Replacing residues in a nanobody against a helix-turn-helix protein

A histidine, able both to hydrogen-bond and to offer a flat ring for packing, stood on a helix in the target site, with arginines and hydrophobic residues nearby. The target was a helix-turn-helix domain-containing protein from the Rhizobium/Agrobacterium group. All structures and outcomes here were computed, not measured.

Target sequence: MGSGPLSLKTVHTPIGDIGMPNNTETPDTQIDLIWGAEEIAKVIGRSARVTFHLLTTGALPARKVGGRWVIERSKLIAFFTGSAS

Starting nanobody: QVQLQESGGGLVQAGGSLRLSCAVSGSGILVNIMGWYRQAPGKQREFVASINYGGSTKYRDSVKGRFTISRDNAKNTVYLQMNSLKPEDTAVYYCNAEIVSLVDEDYIDNYWGQGTQVTVSS

Modelled complex:
């Protein structure tokens, strides 16, 4: 005798998908913001110490919003590509 | 090798003006905060003015309204316009720059120029 179907327990998977698979491309028409000194440091390849110093001394074109540093990715890249000595 | 080159010092009568310049040279660097200090004979070196990369300035109280600091980020050069000079402004003026390396991920240090003499006669 094969097993019959189980009494159905409704199991719901939440419809939240913070992990949707995407290419990592950012659409041209959206603002691409980097939040947090640690994330900014990863983008520029500098230590957290140096990055935080640059942020707090006003070197980078960033803003502090709700206690967090934020900068537009394009502005951050332009800053370093235009600052060759 | 990072080098700071001051210029613009000299002898001037009280009430006159001078403009100091300091150019920072070197490869692979970001020049962050730049500023001027001065040292008169027998005195400690004292802060005069500073300017951050974004253009925000600070001044010693005794020079506010007479001195103006500015910078040209494309040339890594800081300027100090000194107007209404007084004999007590007589000193060696030193440029200071905070350097962040573009090749070393964890390097910040301060560099000093050799100084330029400013003499204000009464």
């Amino acid at each position: 005798m094969g097993s019959g179907p189980l009494s159905l327990k409704t199991v719901h998977t939440p419809i939240g998908d913070i992990g949707m698979p995407n290419n990592t491309e950012t659409p041209d028409t959206q603002i691409d913001l980097i939040w947090g000194a640690e994330e900014i440091a990863k983008v520029i390849g500098r230590s957290a110490r140096v990055t935080f110093h640059l942020l707090t001394t006003g070197a980078l074109p960033a803003r502090k919003v709700g206690g967090r540093w934020v900068i537009e990715r394009s502005k951050l890249i332009a800053f370093f590509t235009g600052s060759a000595s | 090798q990072v080098q700071l080159q001051e210029s613009g010092g000299g002898l001037v009568q009280a009430g006159g003006s001078l403009r100091l310049s300091c150019a920072v040279s070197g490869s692979g660097i970001l020049v962050n905060i730049m500023g001027w200090y001065r040292q008169a004979p027998g005195k400690q070196r004292e802060f005069v003015a500073s300017i951050n990369y974004g253009g925000s300035t600070k001044y010693r109280d005794s020079v506010k309204g007479r001195f103006t600091i500015s910078r040209d980020n494309a040339k890594n050069t800081v300027y100090l316009q000194m107007n209404s000079l007084k004999p007590e402004d007589t000193a060696v003026y030193y440029c200071n720059a905070e350097i962040v390396s573009l090749v070393d991920e964890d390097y910040i240090d301060n560099y000093w120029g050799q100084g330029t003499q400013v003499t204000v006669s009464s």

Numbering is sequential along each chain, with no antibody scheme. The binder's CDR3 met the target's helical Arg49, Val50, His53 and Phe80 and its loop residues Arg46 and Ser47, while CDR1 and CDR2 lay against Thr57, Ala59 and Phe79. Each trial altered the best design so far, called the incumbent.

The first trial, Y107T, replaced a CDR3 tyrosine that only grazed the target's Arg49 and Val50. The variant's predicted hold on the target was essentially unchanged, and the starting design stayed. Thr107 found no lasting contact, suggesting that the ring had contributed little directly.

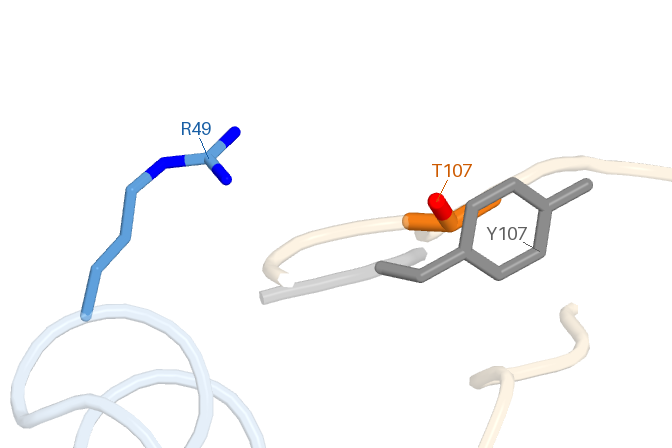
Y107T is shown near Arg49, with the old side chain gray, the new one orange and target residues blue. Only one of the repeated predictions is pictured each time, with dashes for its possible hydrogen bonds; the discussion ignores those that don't recur across predictions.

Next came N52Y/Y53R/V103T. In CDR2, Asn52 had hydrogen-bonded to the backbone of the target's Thr57, and Tyr53 had rested on Ala59 and Phe79; Val103 in CDR3 had brushed Arg46. Affinity was expected to stay put, so nothing was kept. Tyr52 packed on Thr57, Arg53 reached only Ala59, and Thr103 remained peripheral. New packing may have offset the lost contacts.

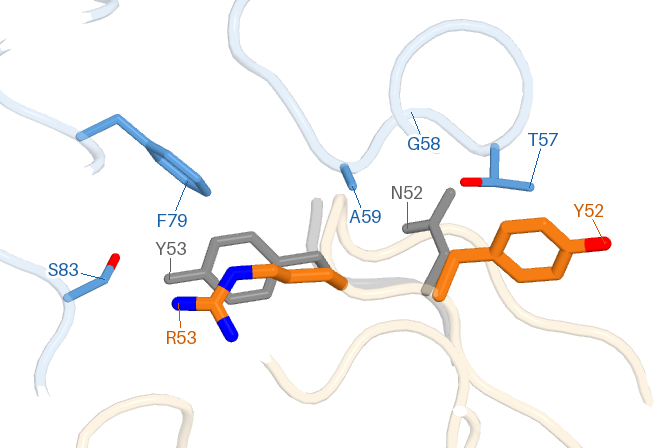
Y53R and N52Y are shown with the target's Thr57, Ala59 and Phe79.

S27G/E98R changed Ser27 in CDR1, which skimmed the target's Ser85, and Glu98 in CDR3, which hydrogen-bonded to and packed against His53. Relative to the incumbent, this made a far poorer predicted binder. It could not be placed reliably on the target. Arginine probably made an unsuitable partner for the histidine, although the glycine's share was not separated.

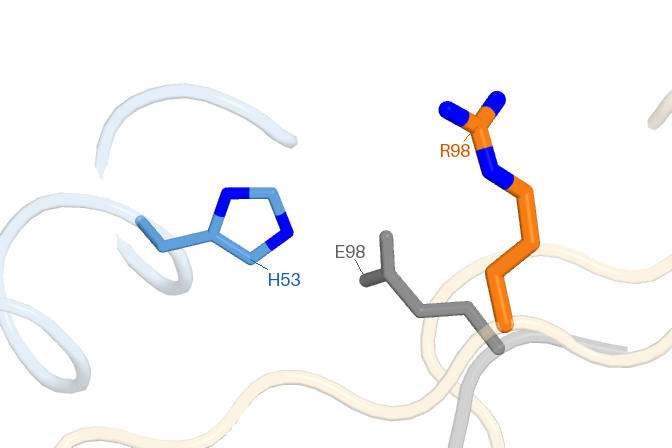
E98R is shown by the target's His53, with the variant laid onto the earlier pose.

L30G/L102G removed two leucine side chains. Leu30 in CDR1 had packed on the target's Phe79, while Leu102 in CDR3 had packed on Phe80 and hydrogen-bonded through its backbone to Arg46. The computed result was a loss in binding, with no dependable pose. Glycines would leave the phenylalanines uncovered and loosen the loops, and either replacement could have been responsible.

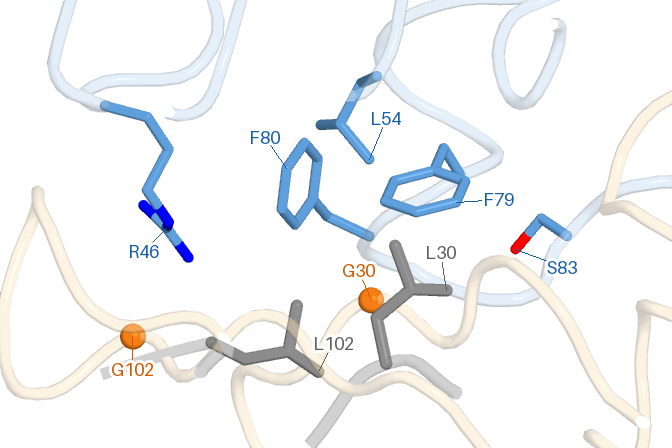
L102G and L30G are shown with the target's Arg46, Phe79 and Phe80.

S27E/N32K/L102W revisited the peripheral Ser27 and the leucine on the target's Phe80, and also changed Asn32, a CDR1 residue hydrogen-bonded to Thr57. Swapping these in was predicted to leave a much weaker binder. Its position was uncertain. Tryptophan may have been too bulky, or lysine unable to copy the short amide's bond.

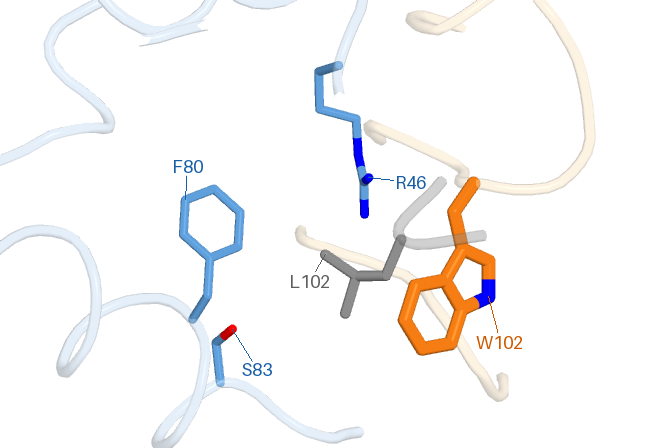
L102W is shown near the target's Arg46 and Phe80, with the variant laid onto the earlier pose.

D106R reversed a charge in CDR3. Asp106 had formed a salt bridge and a backbone hydrogen bond with the target's Arg49, and had both packed on and hydrogen-bonded to Ser47. The variant was predicted to underperform the incumbent by a wide margin. No convincing pose emerged, plausibly because the salt bridge gave way to two positive charges facing each other.

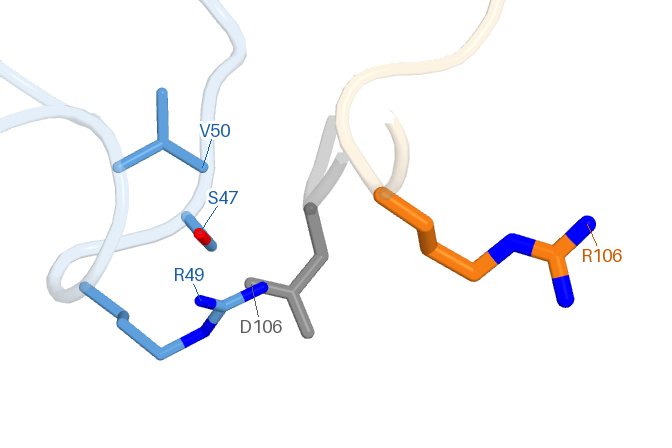
D106R is shown with the target's Ser47, Arg49 and Val50.

D106S put a small, neutral hydroxyl side chain in place of the same partner of Ser47 and Arg49. The modelled hold on the target was weaker, and the incumbent remained. Placement was again unreliable. Serine brought no repulsion, so the absence of the negative charge seemed costly in itself.

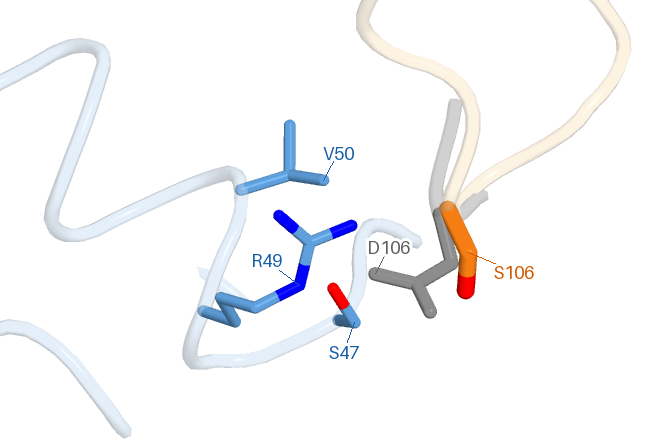
D106S is shown with the target's Ser47, Arg49 and Val50.

G54N added a side chain in CDR2, where glycine had only glanced off the target's Gly58. Affinity was expected to increase, and this variant became the incumbent. Asn54 packed on Thr57 and Gly58 and made a backbone-to-backbone hydrogen bond with Thr57, as did the binder's Tyr53. A closer fit at this helix end probably outweighed the loss of Asn52's hydrogen bond and Tyr53's contact with Phe79.

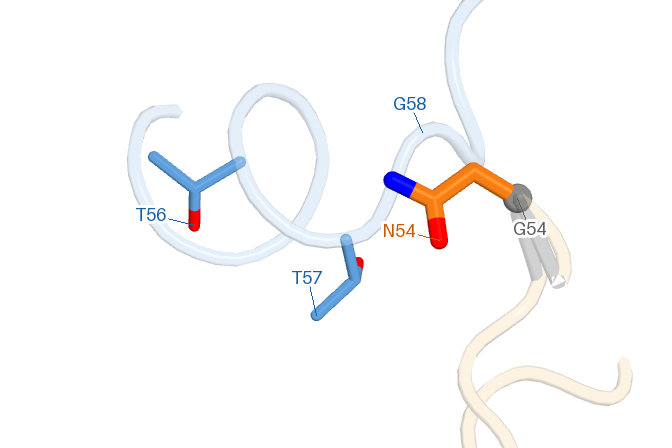
G54N is shown with the target's Thr57 and Gly58, with the old binder laid onto the new pose.

V100I/D104E/E105S altered CDR3. In the incumbent, Val100 packed on the target's Leu54, Asp104 made a backbone hydrogen bond to Arg46, and Glu105 lay against Gly45. The trio made a better predicted binder and was carried forward. Ile100 stayed on Leu54, Glu104 only brushed Arg46, and Ser105 packed on Arg46 while its backbone bonded to Ser47. The binder's Asp106 bridged to Arg49, and Asn52 and Tyr53 recovered their original contacts at the expense of their newer ones. CDR3 may have seated better, but no single replacement could be credited.

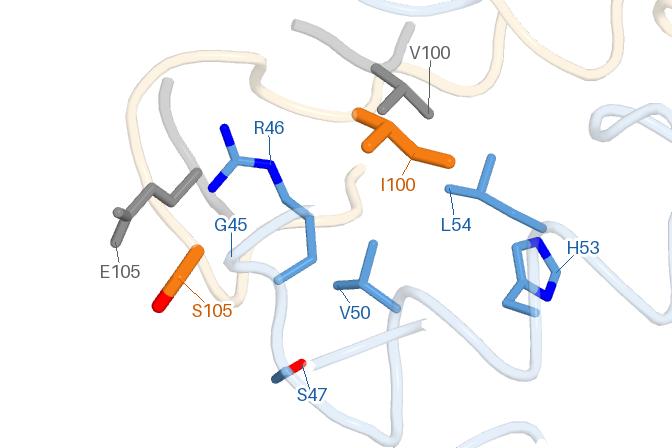
E105S and V100I are shown with the target's Gly45, Arg46, Ser47 and Leu54.

Y107D placed an acid where the tyrosine still lightly touched the target's Arg49 and Val50. Computed binding showed a loss relative to the incumbent. Despite the nearby arginine, Asp107 made no stable contact, and the binder's Ser105 lost its backbone bonds to Ser47. The replacement may have unsettled the neighboring stretch of loop.

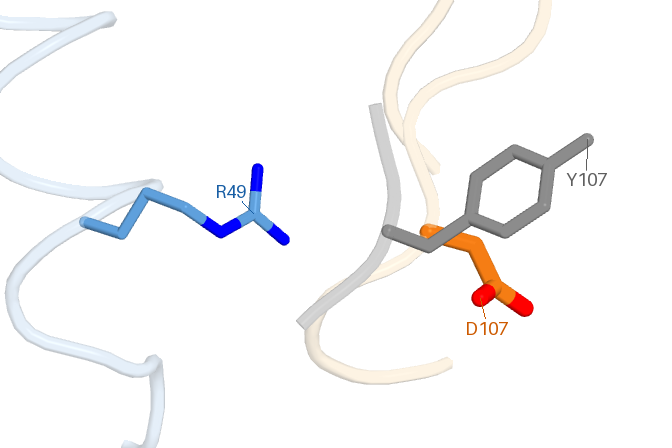
Y107D is shown near the target's Arg49.

Y107R tried a positive charge in place of that loosely engaged ring. It was predicted to leave the binder weaker, so tyrosine stayed. Arg107 also had no steady partner, and the binder's Ile108 came off the target's Arg49. Since threonine had been tolerated, albeit in an earlier design, this position may have disfavored charge of either sign.

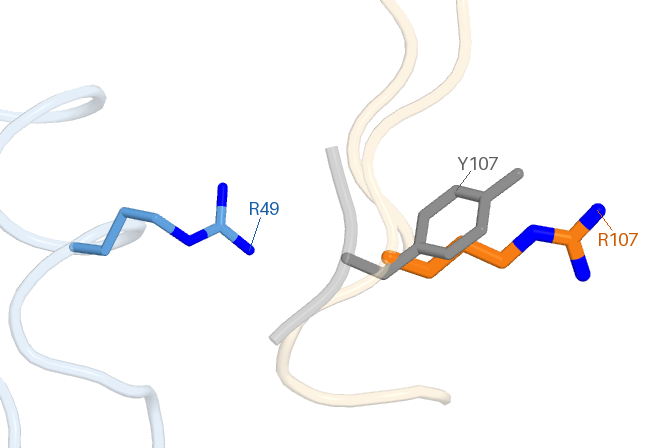
Y107R is shown near the target's Arg49.

E98L/S101G replaced the glutamate bonded to the target's His53 and a CDR3 serine then in faint contact with Arg46. In the prediction, the variant greatly underperformed the incumbent. No trustworthy pose was found. Leucine could not hydrogen-bond to the histidine, though extra flexibility from the glycine may also have mattered.

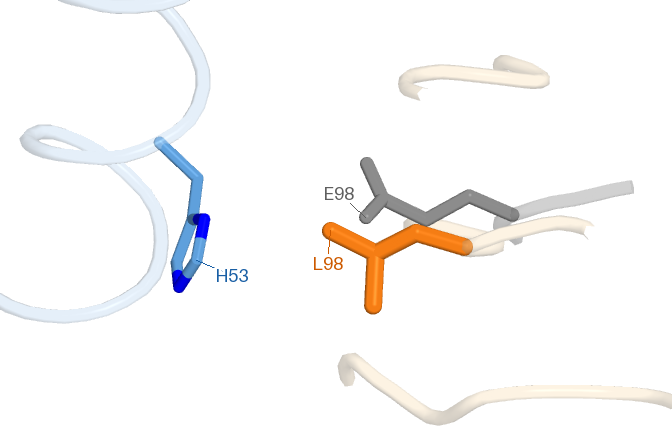
E98L is shown by the target's His53.

Y53L/S105Y changed the tyrosine resting on the target's Ala59 and Phe79, along with the serine that packed on Arg46 and bonded through its backbone to Ser47. The predicted hold on the target was stronger, and this became the incumbent. Leu53 kept both hydrophobic partners, while Tyr105 spread across Gly45, Arg46 and Ser47 and retained the backbone-to-backbone bond. Broader coverage of that loop was a plausible cause, but the replacements were never tested apart.

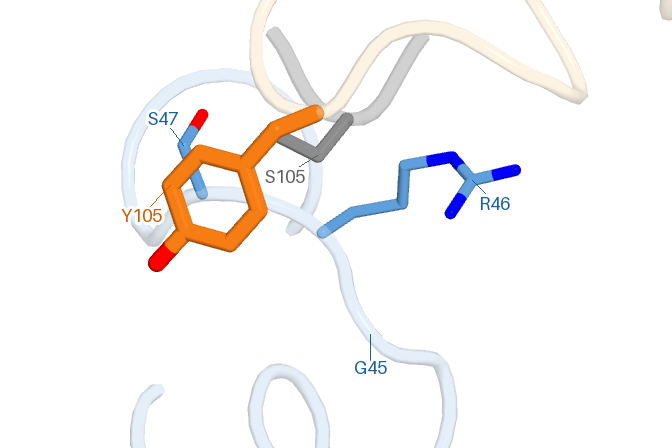
S105Y is shown with the target's Gly45, Arg46 and Ser47.

D106A removed the carboxylate that paired with the target's Arg49 and hydrogen-bonded to Ser47. Affinity was expected to fall sharply. The binder shifted, leaving Ala106 on Phe80 with a backbone bond to Arg46 and pulling Leu53 off Ala59 and Phe79. Together with the arginine and serine variants, this suggested that the aspartate anchored the binder's position.

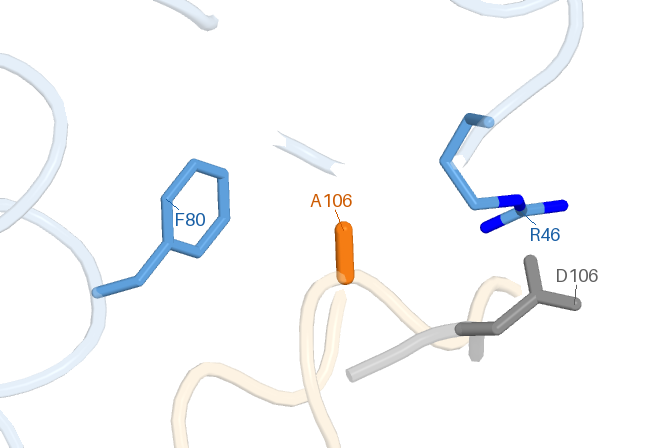
D106A is shown with the target's Arg46 and Phe80, with the old binder laid onto the new pose.

N52L/L102Q exchanged the asparagine bonded to the target's Thr57 backbone and the leucine lying on Phe80. Relative to the incumbent, the pair made a much poorer predicted binder. Its pose was unresolved. A polar amide probably suited the phenylalanine badly. Leu52 could also have contributed, although tyrosine there had been tolerated in an earlier combination.

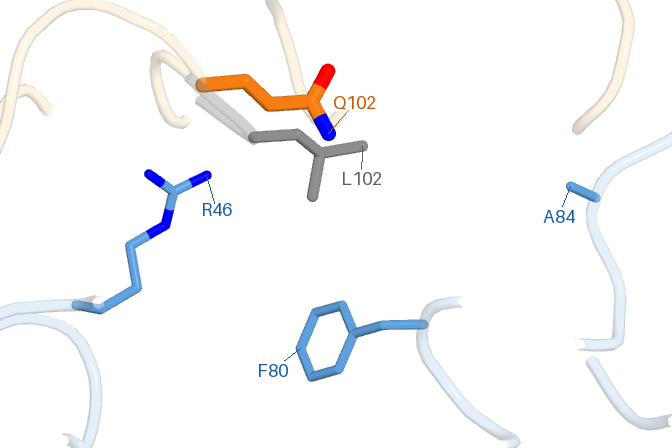
L102Q is shown with the target's Arg46, Phe80 and Ala84.

E98D shortened the acid facing the target's His53 by one methylene. The computed result was a large loss in binding, and the incumbent stood. Asp98 still bonded to and packed on His53, but the binder's Leu30, Asn54 and Leu102 lost their packing on Phe79, Gly58 and Phe80, respectively. Reaching the histidine with a shorter side chain may have drawn the binder off those surfaces.

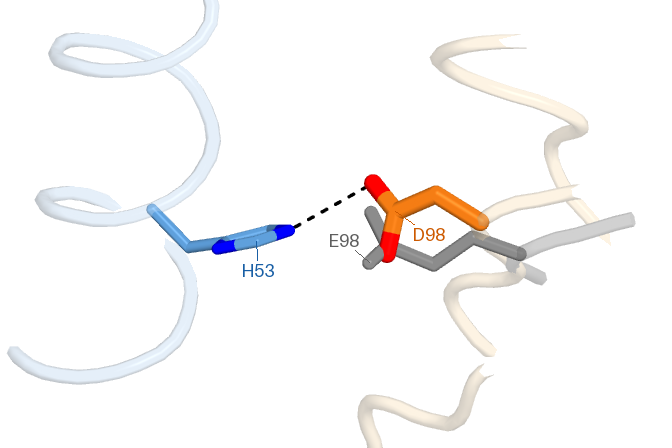
E98D is shown by the target's His53.

The best design combined G54N, V100I/D104E/E105S and Y53L/S105Y, with tyrosine superseding serine at position 105. It was predicted to bind far better than the start, although its modelled interface carried only moderate confidence.

Final nanobody: QVQLQESGGGLVQAGGSLRLSCAVSGSGILVNIMGWYRQAPGKQREFVASINLNGSTKYRDSVKGRFTISRDNAKNTVYLQMNSLKPEDTAVYYCNAEIISLVEYDYIDNYWGQGTQVTVSS

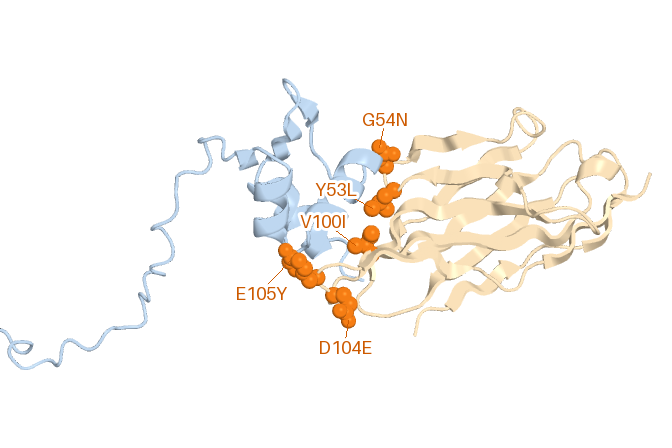
The final complex is shown with the target pale blue, the binder pale orange and side chains that differ from the start as orange spheres.

The predictions favored two acidic anchors in the binder's CDR3: aspartate at 106 for the target's Ser47 and Arg49, and glutamate at 98, where length apparently mattered as well as charge, for His53. Around them, the best design placed leucines at 30 and 53 on the target's Phe79, a leucine at 102 on Phe80, and isoleucines at 100 and 108 along the helix bearing Val50, though none was tested alone. Asparagine was favored over glycine at 54 beside the target's Gly58, with Asn32 and Asn52 supplying hydrogen bonds to Thr57. Tyrosine at 105, covering the target's Gly45 to Ser47, was favored in combination with Leu53. The predictions argued against removing or reversing the charge at 106, shortening or otherwise replacing Glu98, and putting a charge at 107. Less certainly, since other replacements always accompanied them, they also disfavored glycine, tryptophan or glutamine in place of Leu102.